The target is Virulence-associated protein A, modelled here as a small, largely helical chain. The site combines its extended N-terminal segment with neighbouring helices, which present a mix of hydrophobic and charged side chains.

Target sequence: MKTLKMKNPPHPGFSVYVDCLEPHGLSVTEGAKILGVSRSALSHLVNESADLSWDMAIRLAKAFGGTPEGWMRLQFLYDAAQVEERAKKIKVKMFVAGTVSA

The starting design is a 74-residue minibinder: MERAEELIREIYSKIYKNEEKRERAVRAAVDALEENFEEPYSDEEVFAFLREFVSEFSPAPAPRKILEAELRSR

Here is the predicted structure of the unmutated complex.
């Protein structure tokens, strides 16, 4: 199946807020209790200042649905969108077999 | 494209209630539509795209359920 491409995918925290909290009228405090995390941890995620962890992805899948892999895909796509700019700053040449043997 | 964006915004007004977050969601959807499909878009093509887009980028089920209800009304 063809995968949709996005240059600027939203941060996973955006999806946590609009897909998990807002539809159910949950505050960050209430959501944190449901997920079994500190309010600060959830706040940083939904304010898009923290990465989505595997532990949080598991908690989200259990509490709100989807799969942990589906939630982590959002983080992967967000990170991947940053890679083009980061790649411009990193200077590494392709390894060619035989260059080391000399 | 103006029509597709208006249609997406109208549909998303039923899903996302916070204005700032709704506009971000609309922009993401419009950008994805433009990046993956060529104009012109019929309304039905926009609907099919939104089903796919929401399915791939909203792991929680609530947005999909609201989207389907809205699309059925059209």
């Amino acid at each position: 199946m063809k995968t949709l491409k996005m240059k600027n995918p939203p941060h996973p925290g955006f999806s946590v807020y609009v897909d998990c909290l807002e539809p159910h009228g949950l505050s960050v405090t209430e959501g944190a209790k449901i997920l079994g995390v500190s309010r600060s941890a959830l706040s940083h995620l939904v304010n898009e200042s923290a990465d989505l962890s595997w532990d949080m992805a598991i908690r989200l899948a259990k509490a709100f649905g989807g799969t942990p892999e589906g939630w982590m895909r959002l983080q992967f796509l967000y990170d991947a969108a940053q890679v083009e700019e980061r790649a411009k700053k990193i200077k590494v040449k392709m390894f060619v077999a035989g260059t080391v043997s000399a | 494209m103006e029509r597709a964006e208006e249609l997406i915004r109208e549909i998303y007004s039923k899903i996302y209630k916070n204005e700032e977050k709704r506009e971000r969601a609309v922009r993401a959807a419009v950008d994805a539509l433009e990046e993956n499909f060529e104009e012109p878009y019929s309304d039905e093509e926009v609907f099919a795209f939104l089903r796919e887009f929401v399915s791939e980028f909203s792991p929680a089920p609530a947005p999909r359920k609201i989207l389907e209800a809205e699309l059925r009304s059209r």

All structures here, and all effects on binding, are computed rather than measured. Each mutant is built on and compared with the template, the best design so far, and its changes carry forward only if it becomes the new template.

The first mutant combines E35D, F53A and E56M. Binder E35, on helix 2, hydrogen-bonds to the backbone of target K7. On helix 3, F53 rests against target L4 and M6, while E56 skims the target's N-terminus. Predicted affinity falls. No reliable bound arrangement emerges, but a shorter acid and a missing aromatic ring could both loosen the hold on the N-terminal segment.

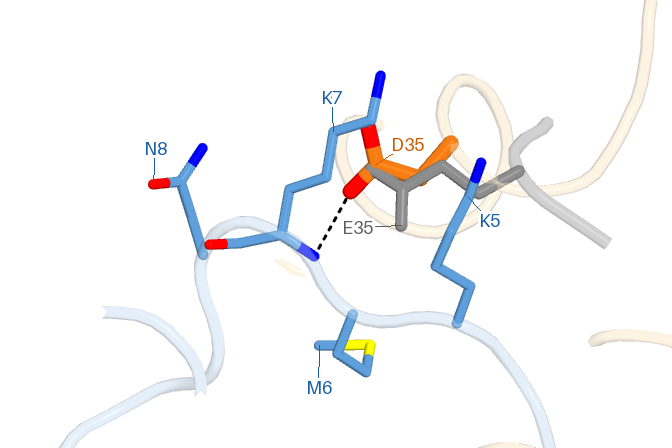
E35D beside target K5, M6 and K7, with the old side chain in gray, the new one in orange and target residues in blue. Only one of the repeated predictions is pictured each time, with dashes for its possible hydrogen bonds; a bond that most other predictions lack is treated as absent in the text.

Next come N36D, E56D and F57Y. Binder N36, on helix 2, hydrogen-bonds to the backbone of target K5, E56 is hardly engaged, and F57, on helix 3, lies against target M6 and L77. The set is predicted to be very damaging. The binder cannot be placed with confidence, though one suspect is aspartate's inability to donate a hydrogen bond as asparagine does.

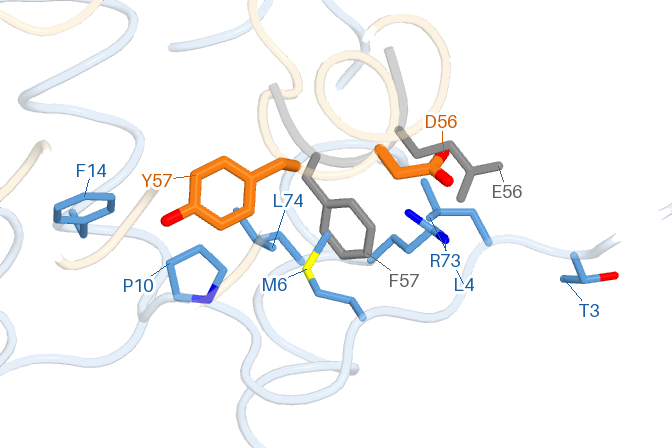
F57Y and E56D with target L4, M6, P10 and R73.

R24N and P63H alter a helix 2 arginine that touches target F14 and forms a salt bridge with target E48, and a helix 4 proline that meets target D19. This mutant badly underperforms in silico. Its binding geometry is uncertain, but a short, neutral asparagine could not keep the salt bridge.

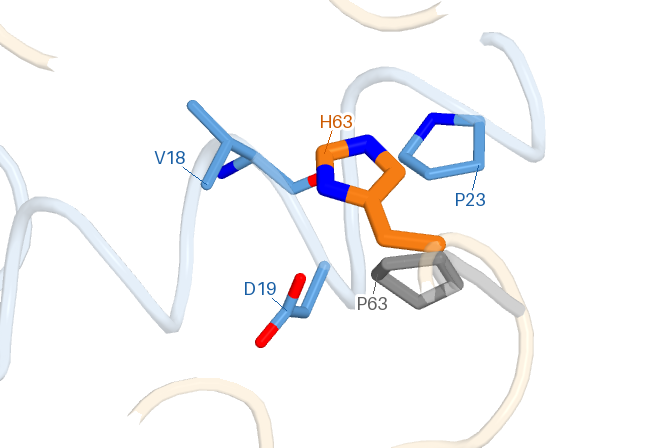
P63H near target V18, D19 and P23.

F57R is paired with P59L. Binder F57 contacts target M6 and L77, and P59, in the loop after helix 3, nestles against target G70, W71 and L74. Predicted affinity falls steeply. There is no dependable model of the complex, though placing a charge among hydrophobic side chains is a likely cost.

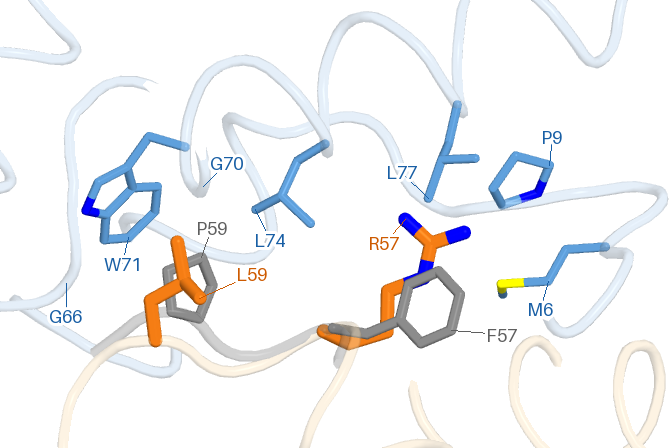
F57R and P59L among target M6, W71, L74 and L77.

A25R and F53M replace a helix 2 alanine facing target F14 and the ring lying on target L4 and M6. The pair is predicted to destabilize the complex. Both new residues keep those partners, and binder R25 and the backbone of binder F57 gain hydrogen bonds to target S15, so the contacts do not explain the loss.

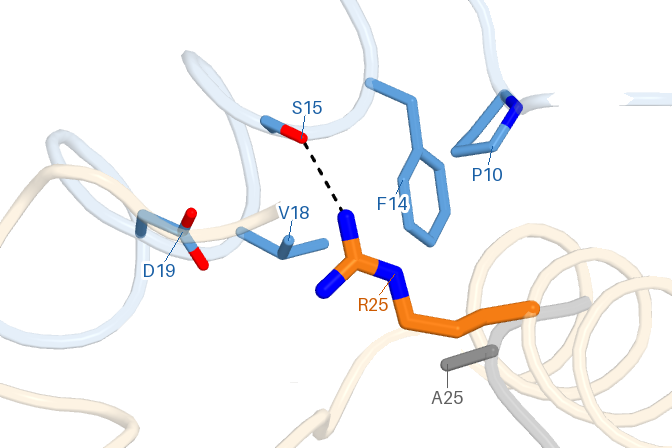
A25R beside target F14, S15 and V18.

F57N, on its own, swaps the ring touching target M6 and L77 for a small amide. It is expected to hurt. Binder N57 only grazes the target, and binder A32 and P61 lose touch with target M6 and G65, respectively. This hydrophobic patch appears to need a larger, less polar partner.

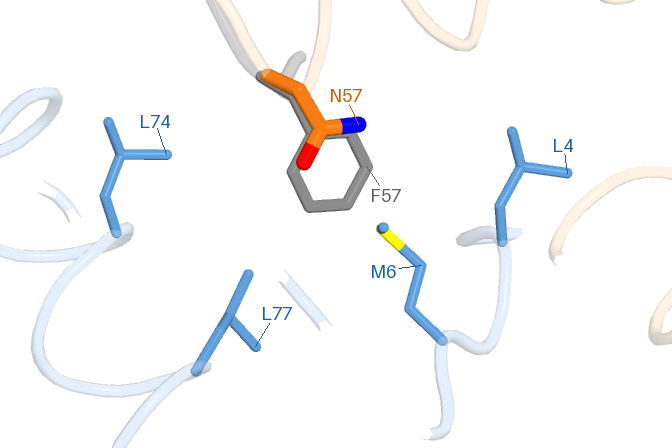
F57N with target L4, M6, L74 and L77.

E56Q neutralizes the glutamate that hovers near target K2, T3, L4, R73 and L74. Predicted affinity rises, and this becomes the template. Binder Q56 hydrogen-bonds to the backbone of target K2 and L4, and to target R73 through both side chain and backbone, while binder E52 gains contact with target M1. The likely reason is that glutamine keeps glutamate's reach but adds a donor, which suits exposed backbone carbonyls.

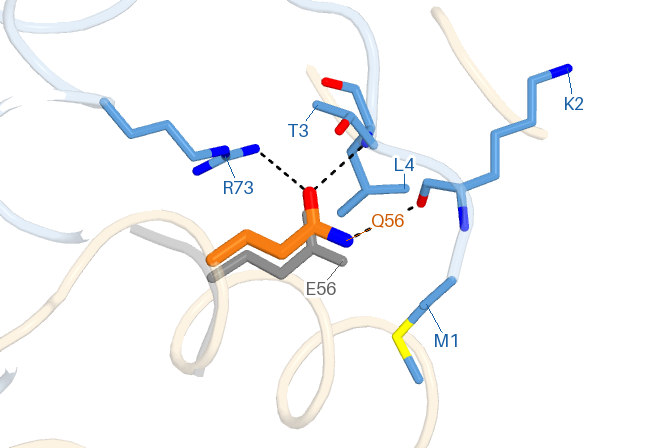
E56Q beside target K2, T3, L4 and R73.

The next mutant carries K17R, N36R and F37Y. Binder loop residues K17 and F37 brush target E22 and lean on target L4, respectively, while N36 bonds to the backbone of target K5. The combination is predicted to be severely damaging. No trustworthy placement results, but arginine may be too long to reproduce asparagine's backbone bond.

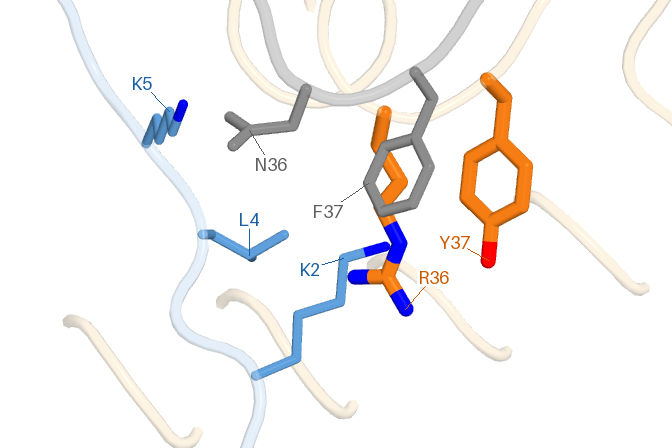
N36R and F37Y near target K2, L4 and K5.

A28Y, E38P and F57Y follow. Binder A28, on helix 2, scarcely reaches target M6 and P10, loop residue E38 has no lasting target contact, and F57 sits on target M6 and L77. Predicted affinity rises sharply, and all three enter the template. Binder Y28 spreads across target M6, P10 and F14. Binder Y57 keeps the old contacts, adds target P10 and hydrogen-bonds to the backbone of target L4, while its own backbone bonds to target S15. Binder P38 stays off the interface. The tyrosines plausibly fill spare room, though the credit cannot be divided here. F57Y also appeared with N36D and E56D, which now look the likelier causes of that earlier loss.

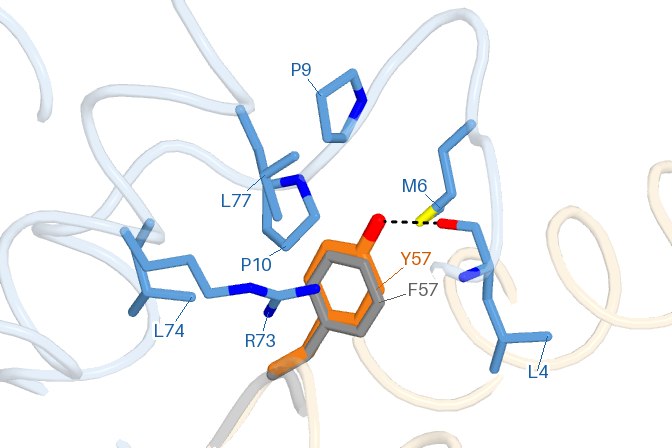
F57Y among target L4, M6, P10 and L77.

Y16H, Q56M and A60E change a loop tyrosine on target V18, the glutamine bonded to target K2, L4 and R73, and a loop alanine lightly touching target D19 and its surroundings. They are predicted to destabilize the complex greatly. Binder H16 still meets target V18, but M56 offers only nonpolar contact with target L4 and L77, and Y57 loses its bond to target L4. Binder E60 presses against target D19, C20 and F64. Lost hydrogen bonds and adjacent negative charges probably both contribute.

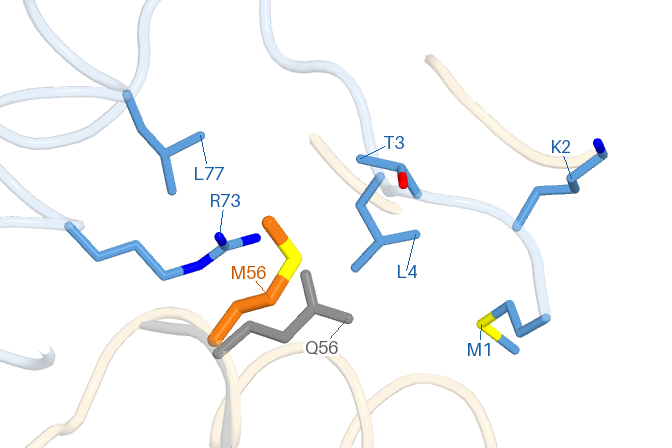
Q56M with target K2, L4, R73 and L77.

R24M and A60R replace the salt-bridge partner of target E48 and that same alanine near target D19. The mutant underperforms in silico. Binder M24 stays on target F14 without the bridge, while R60 bonds to the backbone of target D19 and F64. Elsewhere, binder Q56, Y57 and P61 lose interactions, suggesting that the bulky arginine may unsettle its neighbours.

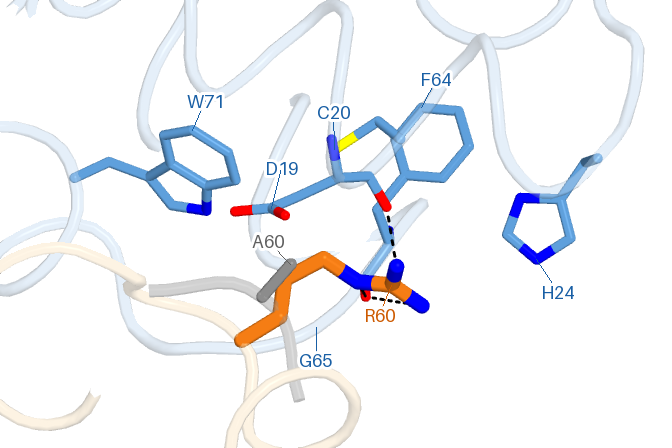
A60R near target D19, F64, G65 and W71.

E35H, N36E and F49N affect the binder residues bonded to the backbone of target K7 and K5, plus a helix 3 ring on target L4. Predicted affinity falls a long way. Those backbone bonds vanish and binder N49 leaves the interface. A new salt bridge from binder E36 to target K2 apparently cannot compensate.

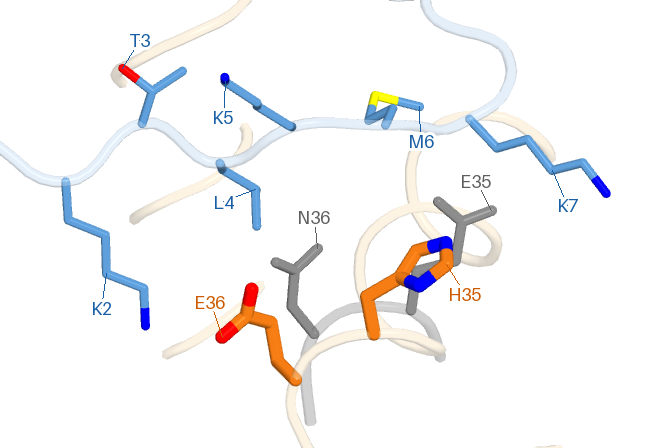
N36E and E35H along target K2, L4, K5 and K7.

Y28V alone shrinks the side chain covering target M6, P10 and F14. The change is predicted to be damaging. Binder V28 reaches only target P10, and binder Q56 and Y57 shed interactions, although Y16 gains a bond to target D19. This supports a contribution from the broad tyrosine ring that a compact valine cannot match.

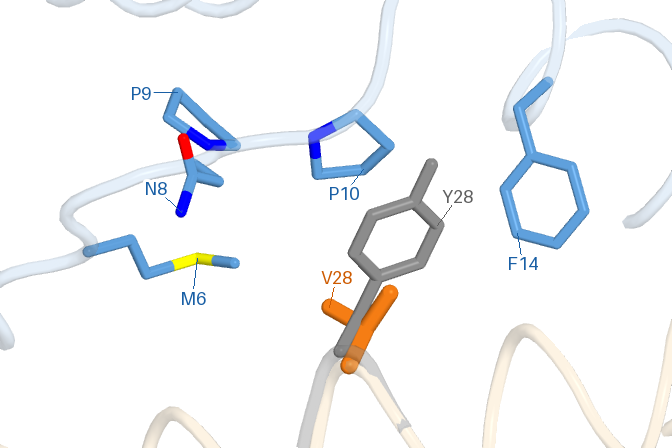
Y28V beside target M6, P9, P10 and F14.

F37Y and S58V modify two binder loop residues, one resting on target L4 and the other hydrogen-bonded to target D19. The pair is predicted to be advantageous and joins the template. Both new side chains make only glancing contact. Elsewhere, binder Y16 bonds to target D19, Y28 reaches target P9 and P61 reaches target G66, while bonds to target E22 and S15 disappear. A subtle resettling may be responsible, but the contacts give no clear explanation.

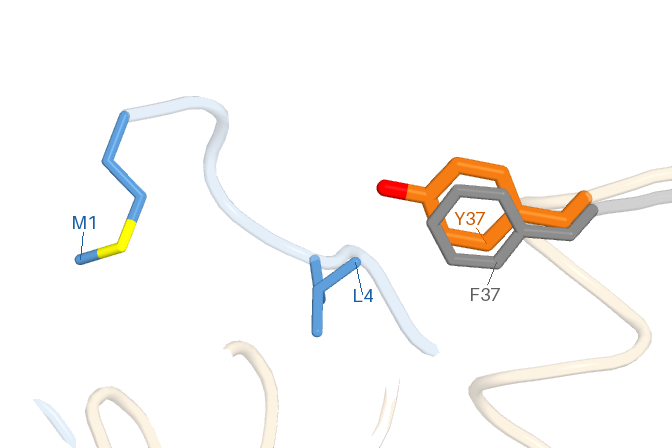
F37Y near target M1 and L4.

N36L, F49L and P59S replace the amide bonded to target K5, a ring on target L4, and the proline against target G70, W71 and L74. Together they are expected to hurt considerably. Binder L36 touches target L4 but cannot make the hydrogen bond, L49 loses steady contact, and S59 retains only target W71. The grip seems to weaken in both regions at once.

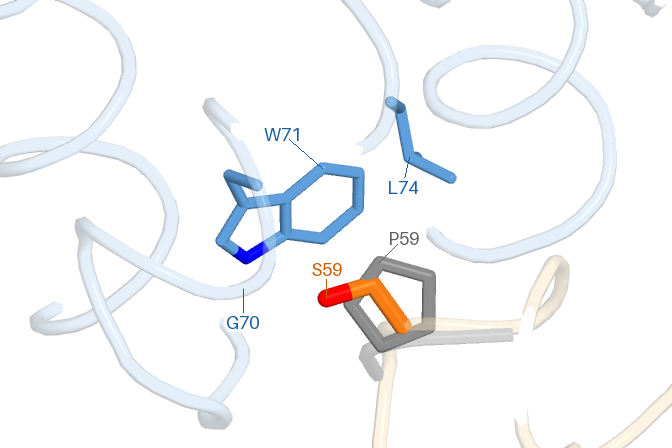
P59S with target G70, W71 and L74.

R24L, D31R and E35L all lie on helix 2, where R24 pairs with target E48, D31 skims target M6, and E35 bonds to the backbone of target K7. Predicted affinity falls sharply. Binder L24 touches target F14, L35 touches target M6 and K7, and R31 finds no stable partner. Nonpolar contact looks a poor substitute for the lost polar links.

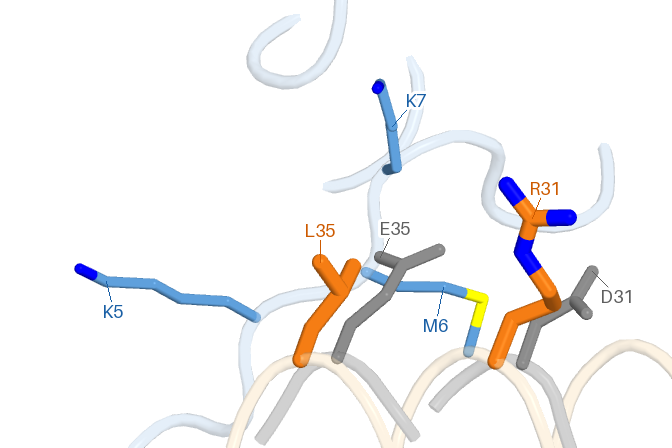
E35L and D31R beside target K5, M6 and K7.

P59R and P63Y exchange two prolines, the first against target G70, W71 and L74 and the second against target D19. The mutant underperforms in silico by a wide margin. Binder R59 keeps its neighbours and adds a backbone bond to target D19, while Y63 shifts to target P23. The contacts hardly account for this, so the prolines' rigidity may be what matters.

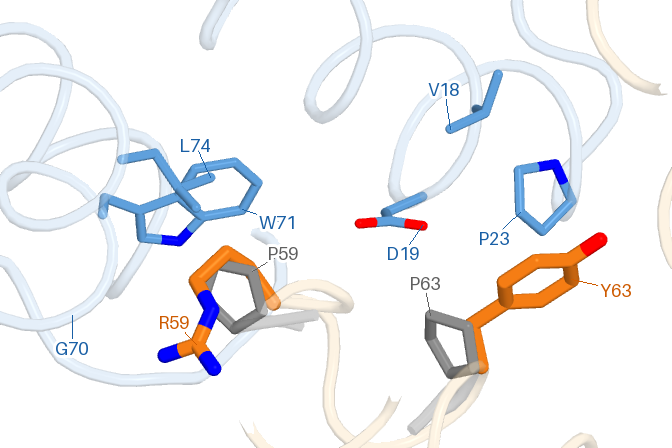
P59R and P63Y with target D19, P23, W71 and L74.

E35V, N36G and A60L change the side chains bonded to the backbone of target K7 and K5, and the alanine now resting on target W71. They are predicted to destabilize the complex strongly. No convincing bound structure emerges, but neither valine nor glycine can supply those side-chain bonds, and glycine may also weaken the helix.

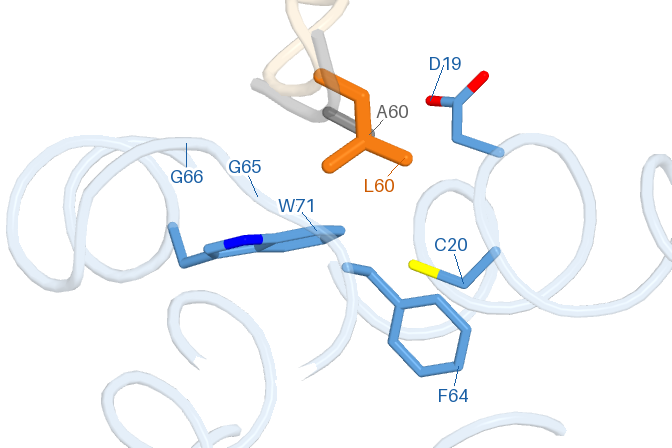
A60L near target D19, C20, F64 and W71.

The best design overall carries A28Y, F37Y, E38P, E56Q, F57Y and S58V, and it far outperforms the starting design in silico, with a confidently modelled interface.

Its sequence is: MERAEELIREIYSKIYKNEEKRERAVRYAVDALEENYPEPYSDEEVFAFLREFVSQYVPAPAPRKILEAELRSR

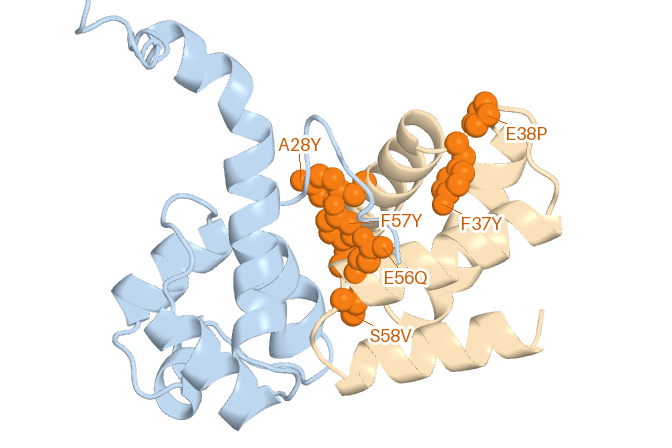
The whole final complex, with the target in pale blue, the binder in pale orange and the side chains that differ from the start as orange spheres.

The predictions favor a binder that hydrogen-bonds to the backbone of the target's N-terminal segment while covering its hydrophobic side chains. Single changes give the clearest evidence: glutamine is preferred to glutamate at binder position 56, tyrosine to valine at 28, and an aromatic ring to asparagine at 57. In the best design, binder Y28 and Y57 share target M6 and P10, binder F49 and F53 cover target L4, and binder E35, N36, Q56 and Y57 hold the target backbone.

Around that core, the predictions favor keeping binder R24 for its salt bridge to target E48, prolines at 59 and 63, and a small alanine at 60, although these positions were only changed in combination. They argue against shrinking the aromatic side chains, trading the polar anchors for nonpolar ones, or crowding the loop near target W71 with bulky or charged residues, even when doing so creates new contacts.